# Nanobody mutations against a bacterial helix-turn-helix transcriptional regulator

Target: MNLEKGGRGAIERMVEAYGFKTRQALCDHLGISKSTLATRYMRDSFPAEWVIQCALETDTSPNWLTTGHGSKQTSHNKNTIEFDKNVLIDGDFLQD

Starting nanobody: DVQLVESGGGLVQPGGSLRLSCAASGFTSSISAMGWFRQAPGKEREFIGSINWSSGNTFYAVSEKGRFTISRDNSKNTLYLQMNSLRPEDTAVYYCAALRSTYYRHFLYWGQGTLVTVSS

Backbone model:
């Protein structure tokens, strides 16, 4: 997977993660214009700044959001803030 | 791993300003974004804003537009949050988050938090 690409898939999966039916609903939620989303979608550019918000708000695996692979849900509850290391270990990461 | 250490929290009067810092260390070369969220006692965590690490493009939650500014110093791997016009409702633990992206793996990290208290 090219880290600079994959934006179309990520946007579609963010729509799904929020439970929206349309990309317009995603635009409304993120507070961005339809043209801003369309440009990112058309160029297939990876929207890391939006992915970080989506993962935090929906408790969705950042790997699944980015690639479509692995578990959609994180393996542990992120509402508990821990400690020295906060790494999500998704079984699908280890299989790839 | 990536380690994140927030600093700059403290007690501030309503209407005041505060600048938070988040220093990233470890495997920082693959950080794709960093951002801020906060959590008040008994409340769910709240996203504040983020920055695309390679481009420097900032992005803000709709609710925080206009009072908070995110910036970075890429040479120091440090994220900043400038908070102005602070209100008692801004009292919370503020957390830095980082998205680390490699070809096959994407991880979300956060720090220990820094307490901001806005006294009335």
């Amino acid at each position: 997977m090219n880290l600079e690409k994959g934006g179309r898939g990520a946007i579609e999966r963010m729509v799904e993660a929020y439970g929206f039916k349309t990309r317009q609903a995603l635009c409304d939620h993120l507070g961005i214009s339809k043209s801003t989303l369309a440009t990112r979608y058309m160029r297939d550019s990876f929207p890391a700044e939006w992915v970080i918000q989506c993962a935090l708000e929906t408790d969705t695996s950042p790997n699944w959001l980015t690639t479509g692979h692995g578990s959609k849900q994180t393996s542990h509850n992120k509402n508990t803030i821990e400690f020295d290391k906060n790494v999500l270990i998704d079984g699908d990461f280890l299989q790839d | 791993d990536v380690q994140l250490v927030e600093s700059g929290g403290g007690l501030v009067q309503p209407g005041g300003s505060l600048r938070l810092s988040c220093a990233a260390s470890g495997f920082t070369s693959s950080i794709s974004a960093m951002g801020w969220f906060r959590q008040a006692p008994g409340k769910e965590r709240e996203f504040i804003g983020s920055i695309n690490w390679s481009s420097g493009n900032t992005f803000y939650a709709v609710s925080e537009k206009g009072r908070f500014t995110i910036s970075r110093d890429n040479s120091k791997n440090t994220l900043y949050l400038q908070m102005n016009s602070l209100r008692p409702e801004d009292t919370a633990v503020y957390y830095c988050a980082a998205l680390r992206s490699t070809y096959y793996r994407h991880f979300l990290y956060w720090g220990q938090g820094t307490l901001v208290t806005v006294s009335s």

The site centres on the target's helical stretch from A48 to L56. The binder's CDR2 loop hydrogen-bonds to target E49, its CDR3 covers hydrophobic F46, A48, V51 and I52, and its framework meets L56 and D59.

All structures and outcomes here come from computational models assessed at the interface, rather than from measurement. Numbering runs sequentially along each chain. Every mutation is in the binder, and each mutant is built on and compared with the reference, the best design so far.

## L to I at position 99, T to Q at 102, L to Y at 108

Q: How does this mutant compare with the start?

A: It comes out far behind in the prediction, with no reliable pose. Both original leucines touch target I52, so reshaping them may spoil a shared hydrophobic fit.

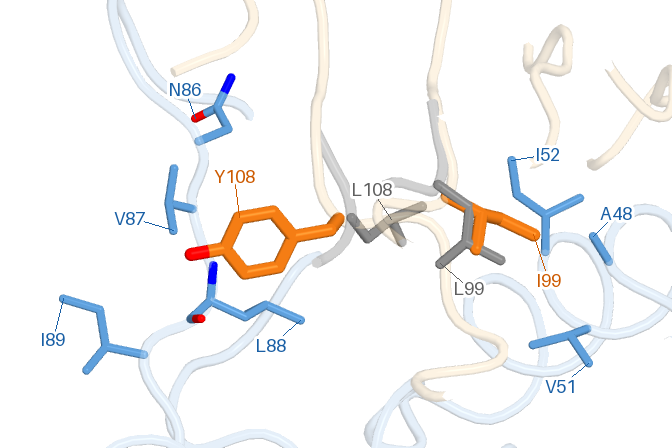
Mutations to I99 and Y108 on the reference pose near target I52 and V87, with old side chains gray, new ones orange and target residues blue. Dashes in these pictures mark polar contacts in a single prediction; the description keeps to bonds found in a majority of the models.

## A to M at position 33, F to L at 107, Y to N at 109

Q: What do these mutations do?

A: The mutant badly underperforms in silico and cannot be placed reliably. Binder A33 originally rests against target A48, where methionine may be too long, and Y109 against target V87.

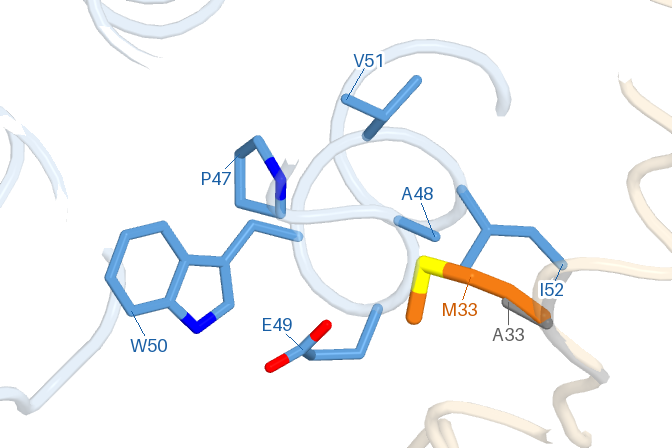
Mutation to M33 on the reference pose, near target A48.

## S to W at position 50, R to G at 105

Q: How does this pair fare?

A: It falls far behind in the prediction, its pose uncertain. Binder S50 hydrogen-bonds to the backbone of target E49, a close approach that tryptophan probably obstructs.

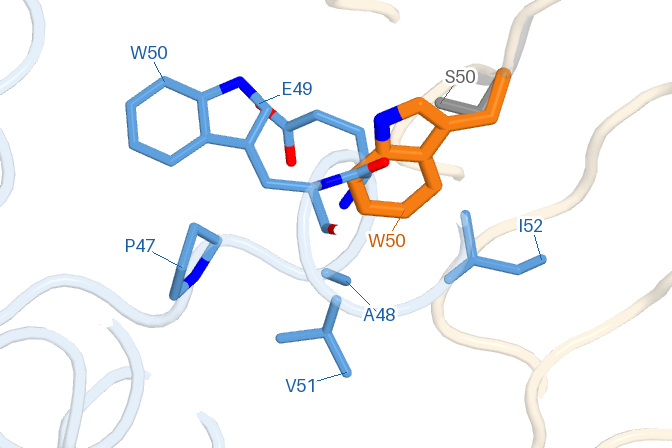
Mutation to W50 on the reference pose, near target E49.

## N to R at position 52, H to N at 106, F to P at 107

Q: What follows from changing both loops?

A: The mutant underperforms severely in silico, without a dependable pose. It alters binder N52, which hydrogen-bonds to target E49, and H106, which touches target N63 and T66. Proline may also distort CDR3.

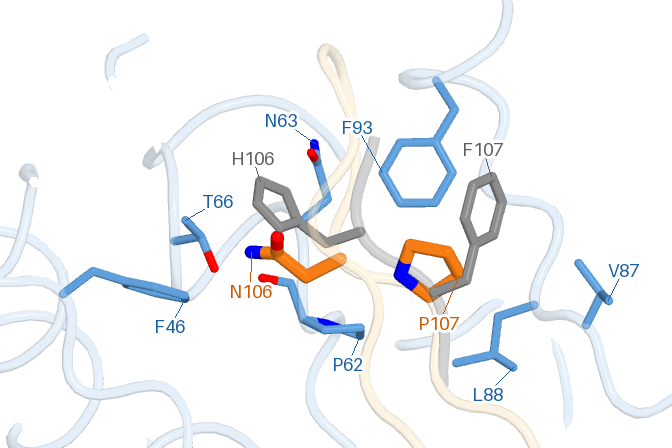
Mutations to N106 and P107 on the reference pose, near target P62 and N63.

## T to M at position 102, H to V at 106

Q: How does a more hydrophobic CDR3 do?

A: It lands far behind in the prediction, with no settled placement. Binder T102 only grazes target L3, whereas H106 meets the target's polar N63 and T66, where branched valine may fit poorly.

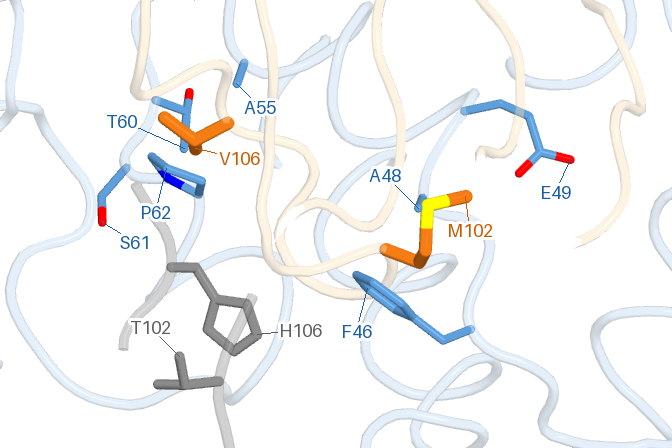
Mutations to M102 and V106 on the reference pose, with target F46 and P62.

## S to K at position 32, Y to S at 103, F to G at 107

Q: What comes of adding lysine and removing two rings?

A: The mutant greatly outperforms the start in silico and becomes the reference. Binder S32 only brushed target F46 and A48, but K32 lies against target L3 and forms a salt bridge with E4. Binder position 103 loosens its contact with target M1, while glycine may let CDR3 settle. Binder A33 and F47 also gain contact with target I52. No single mutation can be credited.

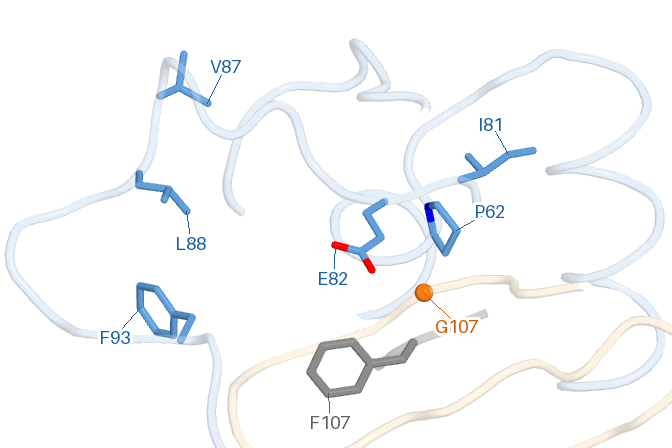
Mutation to G107, near target P62 and I81.

## G to V at position 35, R to D at 100, H to Q at 106

Q: How does this trio compare?

A: It comes out far behind in the prediction, its placement unresolved. Binder G35 skims target I52, perhaps leaving no room for valine, and H106 normally meets target N63, T66 and T67.

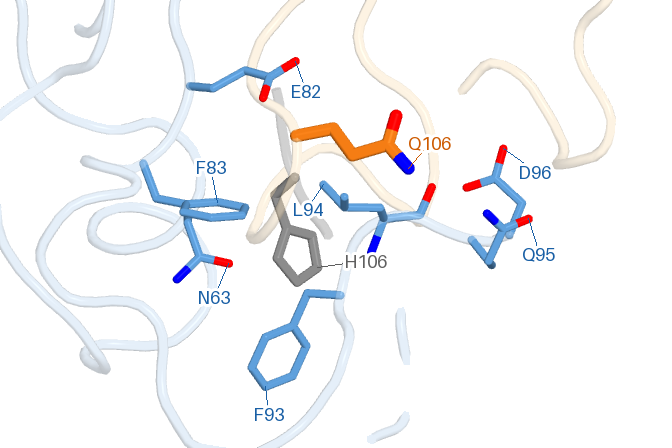
Mutation to Q106 on the reference pose, near target N63.

## A to P at position 33, H to Y at 106, G to Y at 107

Q: What about proline and two tyrosines?

A: They heavily underperform in silico, giving no trustworthy pose. Proline may disturb binder A33's fit against target A48 and I52, and position 107 regains bulk near target P62.

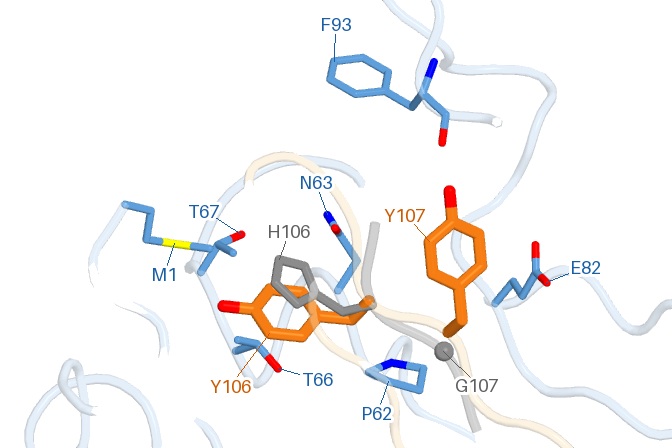
Mutations to Y106 and Y107 on the reference pose, near target P62 and T66.

## S to F at position 50, Y to W at 104, L to I at 108

Q: Where does this mutant rank?

A: Far behind in the prediction, with no clear pose. Phenylalanine removes the binder's hydroxyl beside target E49, and isoleucine reshapes a contact with target I52 and L56.

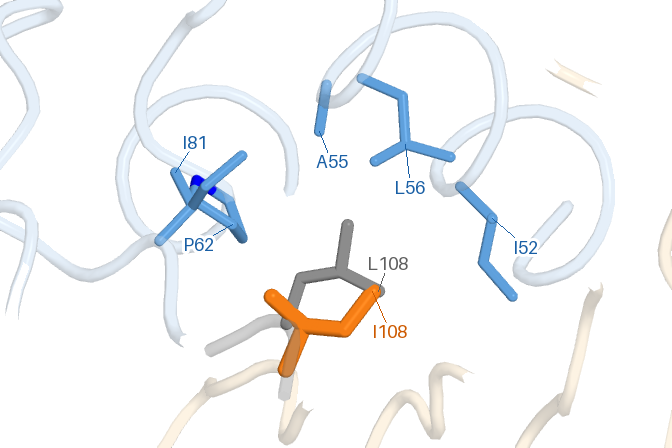
Mutation to I108 on the reference pose, near target I52 and L56.

## N to T at position 52, L to D at 99

Q: What happens with this pair?

A: It underperforms sharply in silico and docks differently. Binder T52 loses target E49, while D99 leaves the hydrophobic patch for a salt bridge with target R43, plausibly because burying a charge is costly.

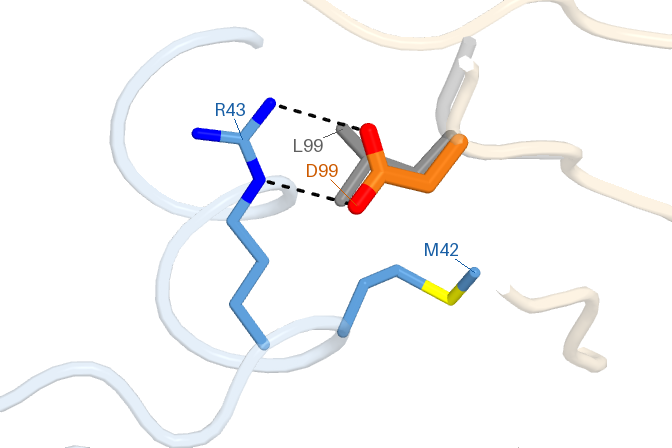
Mutation to D99 near target R43, with the old binder laid onto the new pose.

## L to F at position 99, R to W at 105, L to F at 108

Q: How do three aromatics fare?

A: The mutant comes out behind in the prediction. Binder W105 reaches target L88, D90 and G91, but the pose shifts. Binder F99, A33 and F47 lose target I52, and F108 loses target L56, suggesting a poorer fit along the helix.

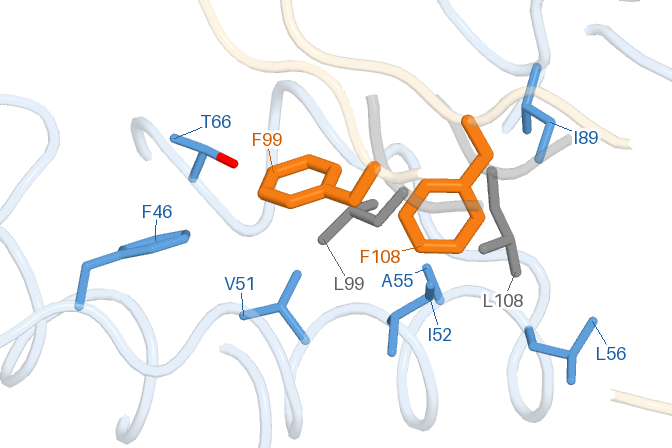
Mutations to F99 and F108, near target F46 and I52.

## S to Y at position 50, L to F at 99

Q: What do rings here do?

A: They leave the mutant far behind in the prediction, in a different pose. Binder Y50 meets target I52 instead of bonding to E49, and F99 abandons target F46, A48 and V51. Crowding at position 50 is a likely cause.

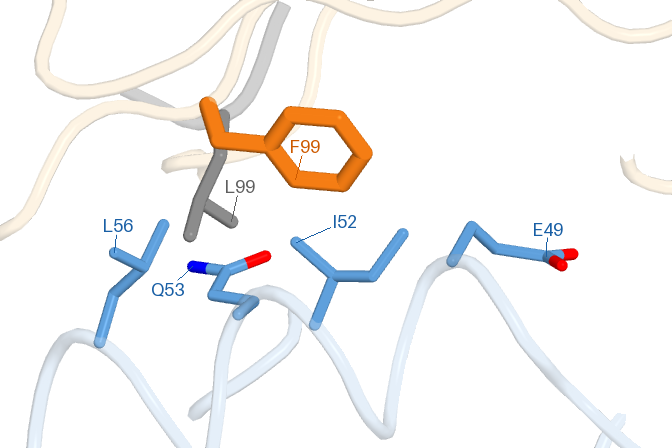
Mutation to F99 near target E49 and L56, with the old binder laid onto the new pose.

## S to N at position 50, N to V at 52, F to K at 59

Q: How does a reworked CDR2 perform?

A: It greatly underperforms in silico and lacks a reliable pose. Both hydrogen-bond partners of target E49 change, and a charge replaces the ring covering target L30, I32 and W50.

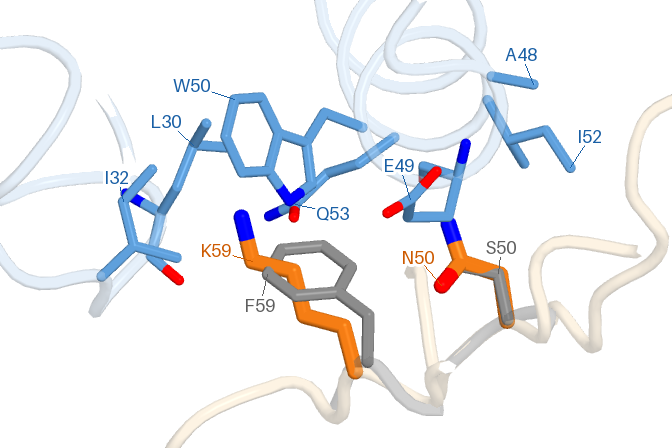
Mutations to N50 and K59 on the reference pose, near target L30 and E49.

## G to Y at position 35, R to S at 105, Y to F at 109

Q: What is the combined effect?

A: The mutant ends far behind in the prediction, its docking uncertain. Binder R105 makes only glancing contacts and Y109 touches target T80. Tyrosine replacing glycine beside target I52 may be the larger disturbance.

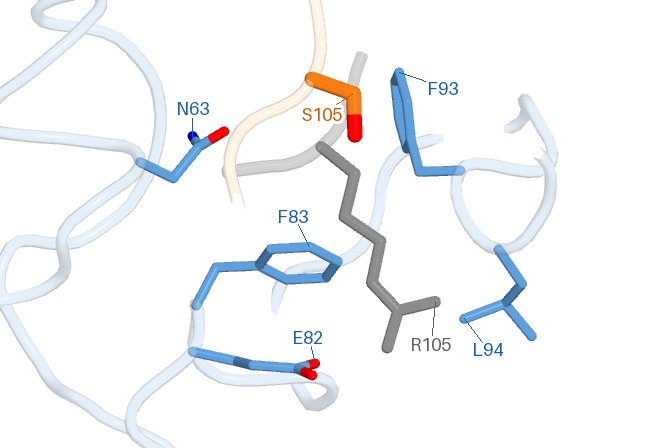
Mutation to S105 on the reference pose, near target N63 and F83.

## A to P at position 33, S to D at 101

Q: How do proline and aspartate do together?

A: They badly underperform in silico, yielding no firm placement. Proline may strain CDR1 beside target A48, while aspartate brings charge near the target's hydrophobic L3.

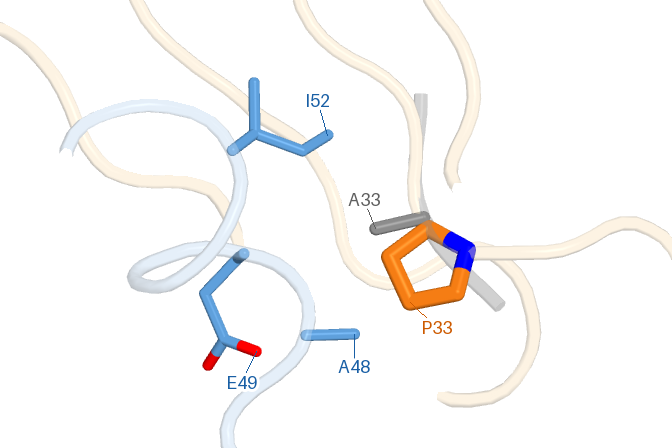
Mutation to P33 on the reference pose, near target A48 and I52.

## S to H at position 101, H to A at 106

Q: What does relocating a histidine do?

A: This mutant comes out ahead in the prediction and becomes the reference. Where binder S101 grazed target L3, H101 rests against L3 and T66. Binder A106 keeps target T66 and hydrogen-bonds to N63 through its own backbone. The pose shifts, bringing binder L108 against target P62. Alanine may make room for the new histidine, though neither mutation is tested alone.

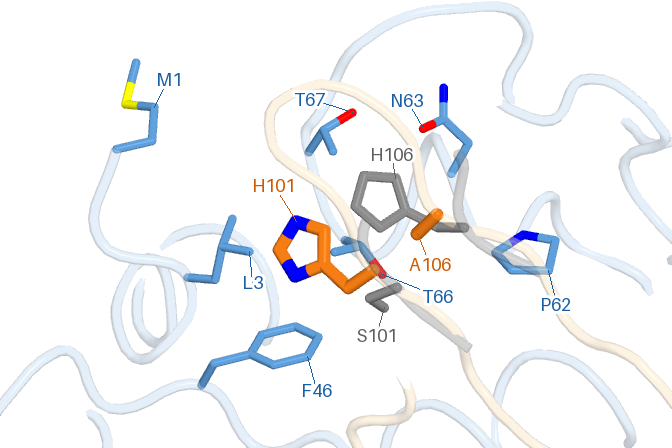
Mutations to H101 and A106, near target L3, N63 and T66.

## L to F at position 99, S to M at 103, L to Y at 108

Q: How do larger CDR3 side chains compare?

A: They underperform by a wide margin in silico. Binder F99 keeps its partners and M103 only skims target L3, but Y108 and A33 lose target I52. The hydrogen bond to target N63 and a salt bridge to D96 also disappear, suggesting that bulk unseats neighbouring contacts.

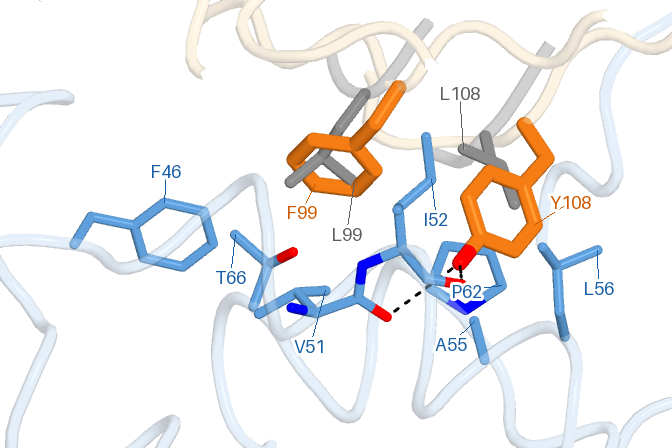
Mutations to F99 and Y108, near target I52 and P62.

## F to N at position 27, F to L at 59, A to Y at 106

Q: Where does this combination land?

A: About level in the prediction, so the reference stays. Binder Y106 keeps the backbone bond to target N63 and adds L3 and T67, while binder N27 loses target D96 and L59 loses target I32. Gains and losses may cancel.

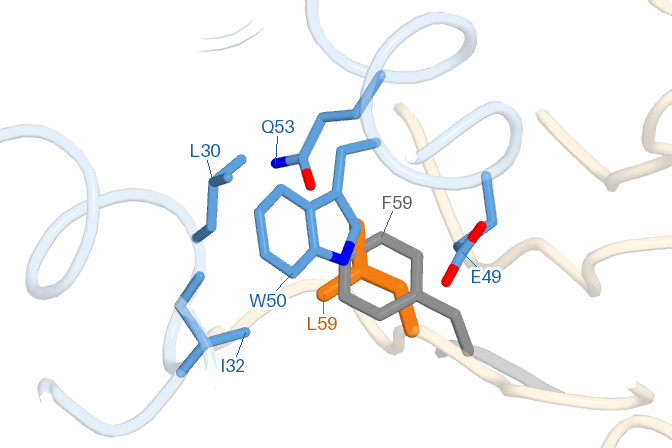
Mutation to L59, near target L30 and W50.

## The best design and what the target wants

The best design comes out far ahead of the start in the prediction, carrying K32, H101, S103, A106 and G107.

Final sequence: DVQLVESGGGLVQPGGSLRLSCAASGFTSSIKAMGWFRQAPGKEREFIGSINWSSGNTFYAVSEKGRFTISRDNSKNTLYLQMNSLRPEDTAVYYCAALRHTSYRAGLYWGQGTLVTVSS

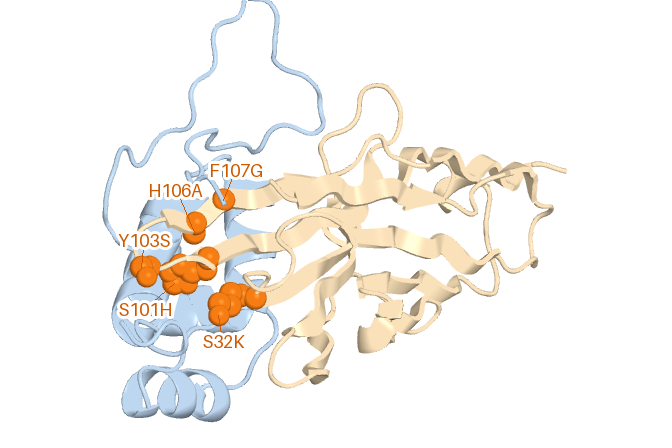
The final complex, with target pale blue, binder pale orange and mutated side chains as orange spheres.

The predictions favor binder leucines at 99 and 108 around target I52, small polar S50 and N52 bonding to target E49, and a hydrophobic residue at 59 against target L30 and W50. The binder's framework supports these, with F37 and W110 on target L56 and R45 paired with target D59.

At the edges, they favor binder K32 near target E4 together with small residues at 103 and 107, and binder H101 with A106, although tyrosine at 106 is tolerated in one combination.

Because mutations come in groups, what to avoid is inferred: bulk at binder positions 35 and 50, methionine or proline at 33, charge at 59 or 99, and aromatic rings at 99 or 108.